# Fitting a minibinder to a nonpolar patch on a YceI family protein

The site on this YceI family protein, from an unclassified Brevundimonas, posed a problem of mixed chemistry. A binder had to cover leucines, alanines and a methionine while accommodating a charged arginine beside them. All structures and effects described here came from a model's prediction of the interface, and none was measured.

Target sequence: MRWFAALMGAGLLAIAMAGPAGAVGDRWAVIGESSAITMSVRALGVTQTGRFGRWTGDIRFDPDAPEDAEVAITVRAASLTMRQAAVTERAVGPGFLDAERYPTIRFQLRELEPTAPGRYTARADVTVRDRTRPVTFPVTLSVDGGVARMRGGFVLDRADYGIGTQGAMNALVARQVRVDVALATRRAS

Starting binder, 64 residues long: SISLDEILDRAAKKKGVKKDDLKLFFLDADEMTQEDIRQKMRKIFPMLGDDDNDDDMVDDLFDD

Co-folded model of the target and the binder:
């Protein structure tokens, strides 16, 4: 009786985990000079844009089964650069990203559903500051000559993350923040 | 005669907002005429509060 419980707990779980867990695909390394993560927001009818300068991706997928991809992206919040230094300082500061307290922004893919050849609907969790919210957005993926290229973008409501919710900034800056992601990747050994 | 810094101070005080926040929307003011600054303030001032007579109040910000 005790051997049954121990065998079922350890042996059967190991067998079950070996089968499905091994089908994810190879690791793919980001080609930094061909990749970008950018944001934009409207303020007084003018589009303000920024770029994140430091981020990493943990990407595993099989080009023959992209819907099984595992993607985690970690972004350094303080690496955001807006077009003007004063805007950059405010955007990374306490009322916005608060990068001193929350140094990372995280993206975790949850589902990638095919909609047409090379096109998918992604569902992911995005963590900014101390809050995590789901996003759903279209993605294009192409693989050519050993390089996989993904493009996608989604909209965040900055108020859901406690960003810019007080005073003049809340009144003058739109709530919708567009995030655009362009990844170029190559198989890592 | 009246500086942008003083105009922003008056506007911030009147609407109960931080001057440093308003300043971010006037970073290019060195390249603007006083009339351009006034027109921009006319767009901003109503957005900061619930006030129906903002045109006269904006003109008051620019008084010497």
């Amino acid at each position: 009786m005790r051997w049954f419980a121990a065998l079922m707990g350890a042996g059967l779980l190991a067998i079950a985990m070996a089968g499905p867990a091994g089908a994810v695909g190879d690791r793919w390394a980001v080609i930094g000079e061909s990749s970008a993560i950018t944001m934009s927001v409207r303020a007084l009818g003018v589009t303000q844009t920024g770029r994140f300068g430091r981020w990493t991706g943990d990407i595993r997928f099989d080009p023959d089964a992209p819907e099984d991809a595992e993607v985690a992206i970690t972004v350094r919040a303080a690496s955001l650069t807006m077009r003007q230094a004063a805007v950059t300082e405010r955007a990374v500061g306490p009322g916005f990203l608060d990068a001193e307290r929350y140094p990372t922004i995280r993206f975790q893919l949850r589902e990638l559903e095919p909609t047409a050849p090379g096109r998918y609907t992604a569902r992911a969790d995005v963590t900014v500051r101390d809050r995590t919210r789901p996003v759903t957005f279209p993605v294009t993926l192409s693989v050519d000559g050993g390089v996989a290229r993904m493009r996608g973008g989604f909209v965040l409501d900055r108020a859901d993350y406690g960003i810019g919710t007080q005073g003049a900034m809340n009144a003058l800056v739109a709530r919708q923040v567009r995030v655009d992601v362009a990844l170029a990747t190559r198989r890592a050994s | 005669s009246i500086s942008l810094d003083e105009i922003l101070d008056r506007a911030a005080k009147k609407k109960g907002v931080k001057k440093d926040d308003l300043k971010l929307f006037f970073l290019d003011a060195d390249e603007m005429t006083q009339e351009d600054i006034r027109q921009k303030m006319r767009k901003i001032f109503p957005m900061l509060g619930d006030d129906d007579n903002d045109d006269d109040m904006v003109d008051d910000l620019f008084d010497d």

On the binder's second helix, Asp21 formed a salt bridge with target Arg90, while Leu24 and Phe25 lay against target Met169. On its third helix, Ile44, Met47 and Leu48 gathered around target Leu172. This design was the first baseline, the best binder so far, on which each variant was built and against which it was judged.

## Tyrosine for Asp21, glutamine for Leu27

With tyrosine in place of Asp21 and glutamine in place of Leu27, computed binding fell sharply. Asp21 had paired with target Arg90, and Leu27, in a loop, had rested on target Gln84 and Ala86. The model could not place this variant reliably, so its contacts were unknown, but losing both a charge pair and a nonpolar contact was a plausible cause.

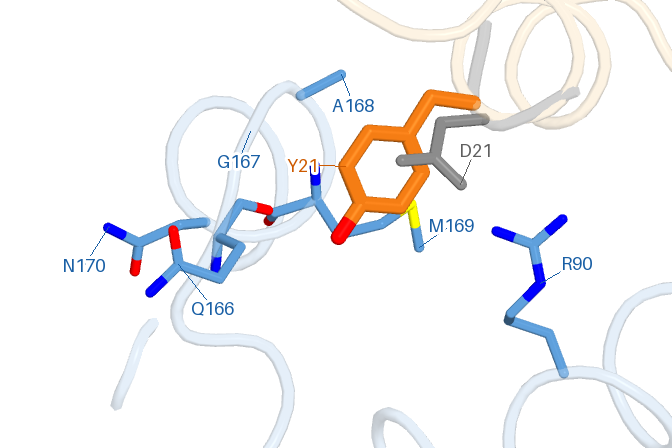
Tyrosine (orange) in place of Asp21 (gray), overlaid on the baseline pose near target Arg90, Ala168 and Met169 (blue). Dashes in these pictures mark polar contacts in a single prediction; the text counts only contacts that most of the models share.

## Isoleucine for Val17, serine for Leu27

Isoleucine in place of Val17 and serine in place of Leu27 made binding far less likely, by the model. These loop residues had touched target Ala168 and Ala86, respectively, and no dependable complex emerged afterward. Isoleucine may have crowded its spot, or serine may have been too small and polar.

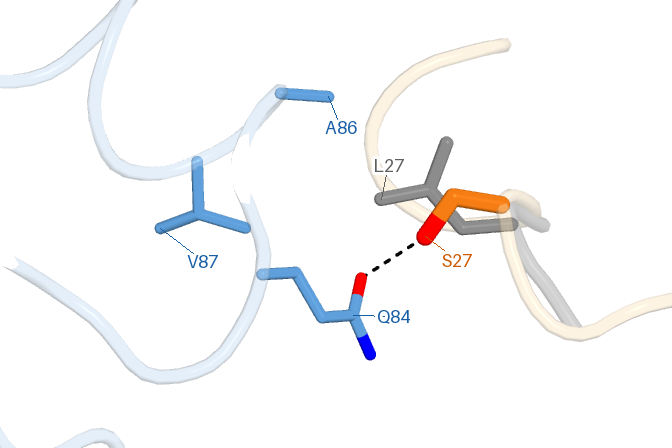
Serine in place of Leu27, beside target Gln84, Ala86 and Val87.

## Phenylalanine for Leu22, asparagine for Leu27

Computed binding dropped steeply with phenylalanine in place of Leu22 and asparagine in place of Leu27. Leu22, on the second helix, had only grazed target Ala168 and Leu172. The new arrangement was uncertain, but another loss with a polar residue at binder position 27 suggested that target Ala86 preferred a hydrocarbon neighbor.

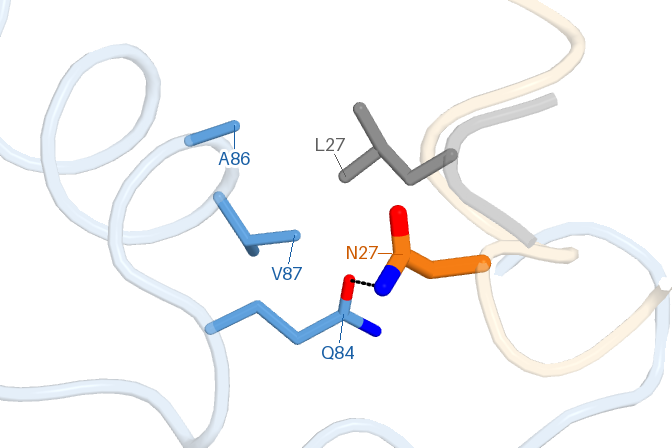
Asparagine in place of Leu27, near target Gln84, Ala86 and Val87.

## Phenylalanine for Leu22, glutamate for Leu24

A variant with phenylalanine in place of Leu22 and glutamate in place of Leu24 was predicted to be much less likely to bind, and found no settled position. Leu24 had nestled against target Ala86, Arg90 and Met169. Although glutamate can pair with arginine, partly burying its charge may have cost more than pairing could repay.

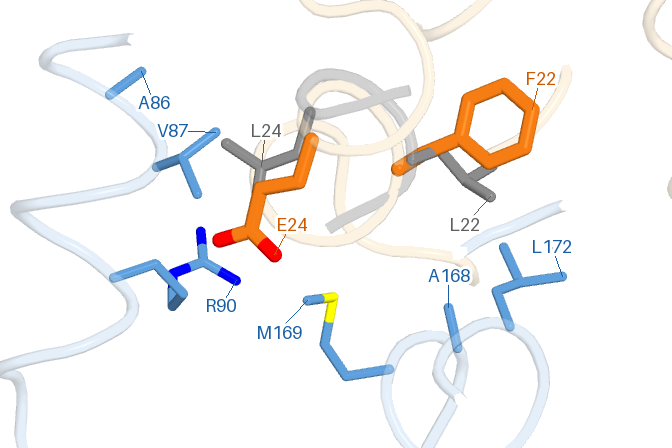
Glutamate in place of Leu24 and phenylalanine in place of Leu22, overlaid on the baseline pose near target Ala86, Arg90 and Met169.

## Glutamate for Asp56, glutamine for Met57

With glutamate in place of Asp56 and glutamine in place of Met57, computed binding went up. Neither position, both on the fourth helix, touched the target consistently before or after, so contacts did not explain the gain. Glutamate suits helices better than aspartate and might have steadied the fold. Both mutations entered the baseline.

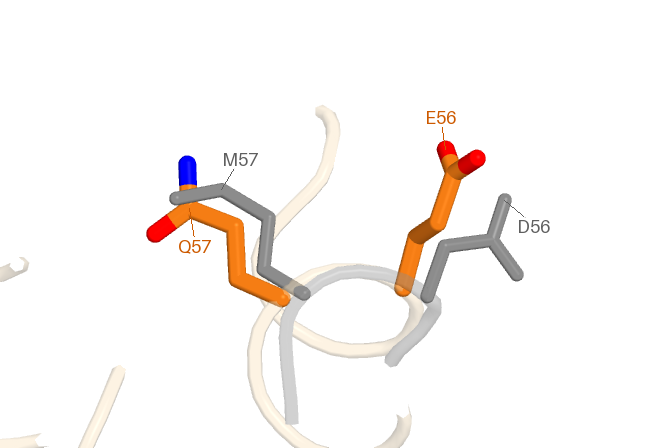
Glutamate in place of Asp56 and glutamine in place of Met57, with no target residue nearby.

## Glutamine for Ile44, tryptophan for Met47

Glutamine in place of Ile44 and tryptophan in place of Met47 sent computed binding far down. Both original side chains had covered target Leu44 and Leu172, and their replacements could not be located with confidence. A polar amide may have matched those leucines poorly, or the large indole ring may have lacked room.

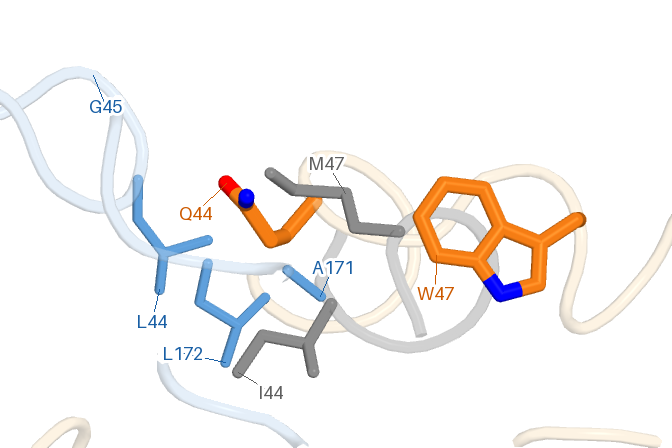
Glutamine in place of Ile44 and tryptophan in place of Met47, overlaid on the baseline pose near target Leu44 and Leu172.

## Phenylalanine for Leu24, methionine for Leu27

The model rated binding far less likely with phenylalanine in place of Leu24 and methionine in place of Leu27, and gave no trustworthy complex. The two leucines had shared target Ala86. Because both replacements were also nonpolar, shape probably mattered here as well as hydrophobicity.

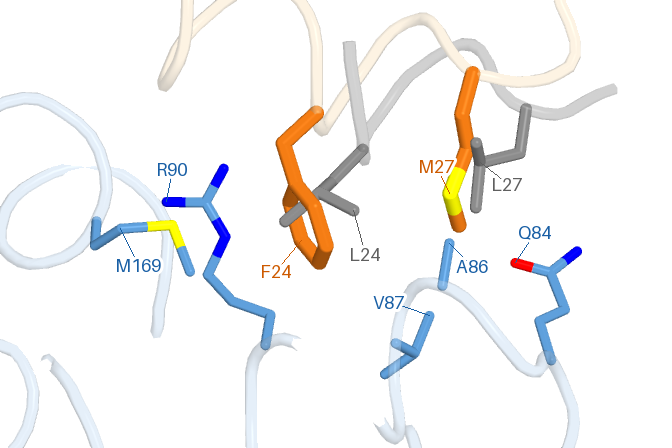
Phenylalanine in place of Leu24 and methionine in place of Leu27, near target Gln84, Ala86, Arg90 and Met169.

## Glutamate for Asp21, glutamine for Met47

Glutamate in place of Asp21, together with glutamine in place of Met47, greatly lowered computed binding and left the docking uncertain. Glutamate kept the negative charge, but its extra carbon may have misaligned the bridge to target Arg90. Glutamine may also have covered the target leucines less well than methionine.

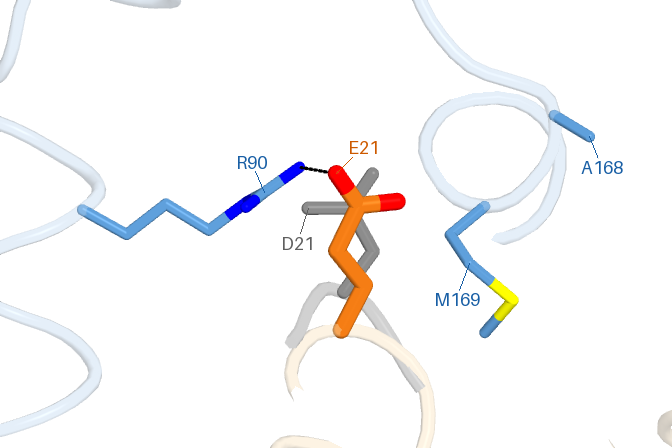
Glutamate in place of Asp21, near target Arg90, Ala168 and Met169.

## Asparagine for Val17 and Asp20

Asparagine in place of both Val17 and Asp20 caused a large fall in computed binding. Val17 had leaned on target Ala168, and Asp20, on the second helix, had made a backbone hydrogen bond with target Arg90. No clear binding mode remained, perhaps because a nonpolar contact or a negative charge near the arginine was lost.

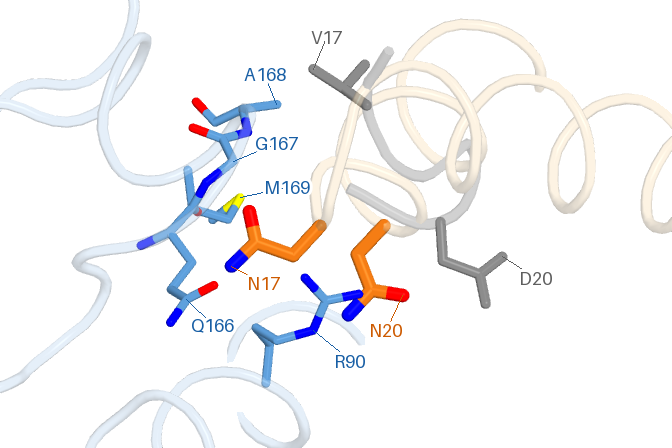
Asparagine in place of Val17 and Asp20, overlaid on the baseline pose near target Arg90 and Ala168.

## Glutamate for Asp21, phenylalanine for Met47

With glutamate in place of Asp21 and phenylalanine in place of Met47, the design was far less likely to bind, by the model. Its contacts were unresolved. Glutamate had now fared badly beside both a polar and an aromatic mutation, hinting that the bridge to target Arg90 depended on aspartate's shorter reach.

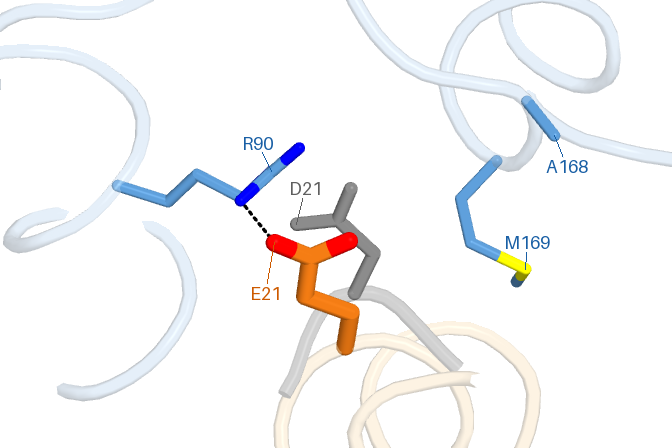
Glutamate in place of Asp21, alongside target Arg90, Ala168 and Met169.

## Leucine for Asp21 and Met47

Computed binding plunged with leucine in place of both Asp21 and Met47, and the binder's position became doubtful. Leucine preserved the nonpolar character facing target Leu44 and Leu172 but could not pair with target Arg90, making the missing salt bridge the likelier cause.

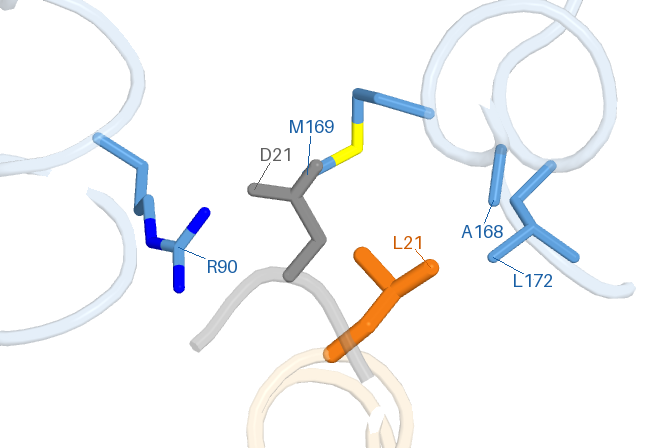
Leucine in place of Asp21, near target Arg90, Met169 and Leu172.

## Phenylalanine for Asp20, tyrosine for Ile44

Phenylalanine in place of Asp20 and tyrosine in place of Ile44 cut computed binding severely. The first removed a charge near target Arg90, and the second put a broad ring where a compact side chain had met target Leu44 and Leu172. Either could have accounted for the lack of a convincing fit.

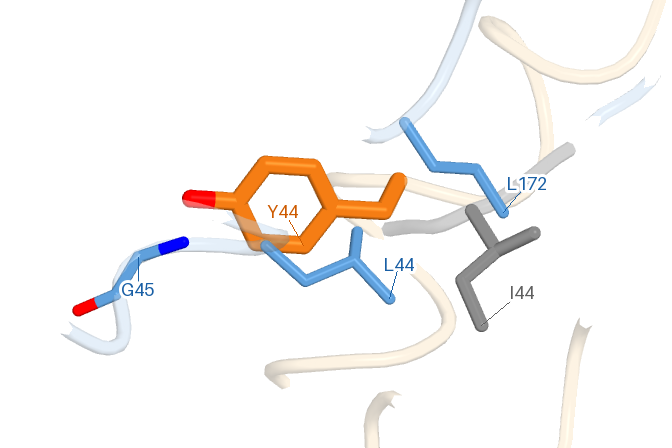
Tyrosine in place of binder Ile44, near target Leu44, Gly45 and Leu172.

## Threonine for Phe25, leucine for Ile44

By the model, threonine in place of Phe25 and leucine in place of Ile44 left binding much less likely, with no reliable geometry. Phe25 had spanned target Leu44, Met169 and Leu172, a surface probably too wide for threonine. The altered branching of leucine may have contributed too.

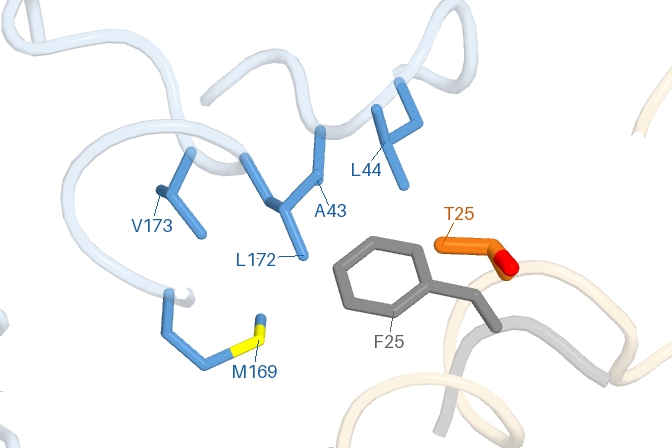
Threonine in place of Phe25, near target Leu44, Met169 and Leu172.

## Lysine for Met47, asparagine for Asp64

Lysine in place of Met47 and asparagine in place of Asp64 raised computed binding. Like methionine, lysine lay against target Leu44 and Leu172, presumably using its hydrocarbon stem while its charged tip stayed in water. The binder's terminal position 64 made no lasting contact in either form. Neither mutation could be credited alone, and both were carried forward.

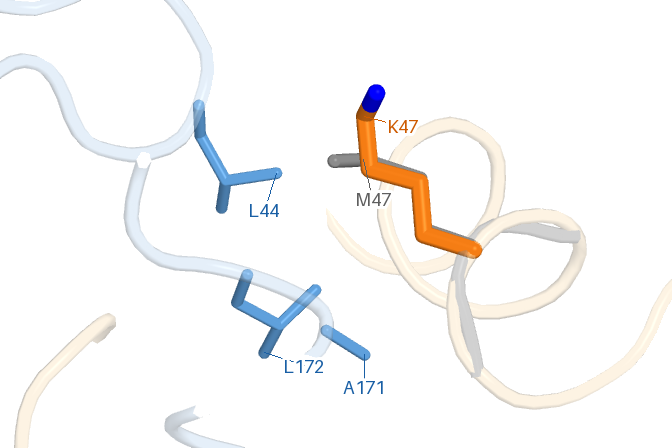
Lysine in place of Met47, near target Leu44, Ala171 and Leu172.

## Serine for Asp20, phenylalanine for Ile44

With serine in place of Asp20 and phenylalanine in place of Ile44, computed binding went down a long way. Serine merely brushed target Arg90, without the backbone hydrogen bond. Phenylalanine kept contact with target Leu44 but lost target Leu172, suggesting that a flat ring bridged the pair less well than isoleucine.

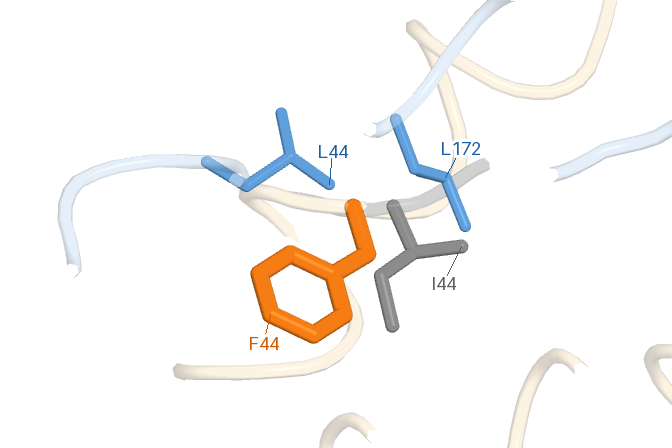
Phenylalanine in place of binder Ile44, beside target Leu44 and Leu172.

## Lysine for Pro46, leucine for Asp54

The variant with lysine in place of Pro46 and leucine in place of Asp54 was more likely to bind, by the model. Neither position engaged the target steadily before or after, and binder Lys47 even lost its contact with target Leu44, so the interface offered no explanation. Replacing poor helix formers may have stabilized the third and fourth helices, respectively. Both mutations joined the baseline.

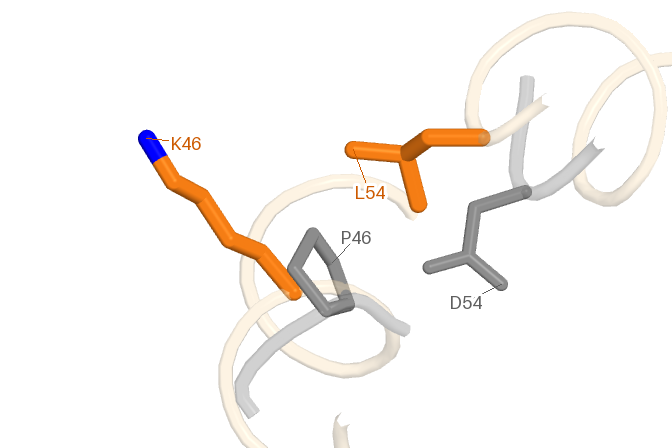
Lysine in place of Pro46 and leucine in place of Asp54, with no target residue nearby.

## Histidine for Leu22, leucine for Phe25

Histidine in place of Leu22 and leucine in place of Phe25 brought computed binding sharply down, leaving no well-defined complex. In the baseline, Leu22 had skimmed target Leu172, while Phe25 had reached target Ala43, Leu44, Met169 and Leu172. Leucine was perhaps too small to stand in for the ring, although the more polar histidine could have shared the blame.

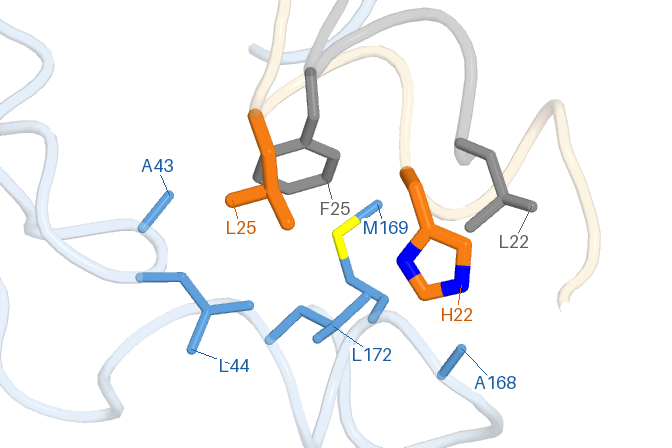
Leucine in place of Phe25 and histidine in place of Leu22, near target Ala43, Leu44, Met169 and Leu172.

## The final design and what the predictions favored

The best design carried Lys46, Lys47, Leu54, Glu56, Gln57 and Asn64. Its computed binding stood far above that of the starting binder, and its interface was confidently predicted.

Final sequence: SISLDEILDRAAKKKGVKKDDLKLFFLDADEMTQEDIRQKMRKIFKKLGDDDNLDEQVDDLFDN

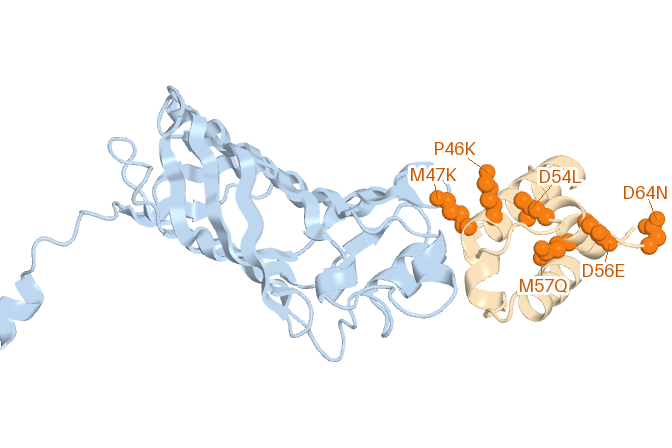
The final complex, with the target pale blue, the binder pale orange and the mutated side chains as orange spheres.

The predictions favored aspartates at binder positions 20 and 21, facing target Arg90, next to a closely fitted nonpolar surface. On that surface, the binder's aromatic Phe25 spanned the patch, Leu24 and Leu27 covered target Ala86, and branched Ile44 joined the two target leucines. Binder Val17 and Leu48, the latter never varied, covered target Ala168. Position 47 accepted the long, flexible chains of methionine and lysine.

Because mutations came in pairs, these preferences remained inferences. The model disfavored variants that replaced either aspartate, shrank Phe25, or put polar groups or rings at binder positions 24 and 44, or polar groups at 17 and 27. It favored keeping that core intact, with helix-friendly residues outside the contact surface.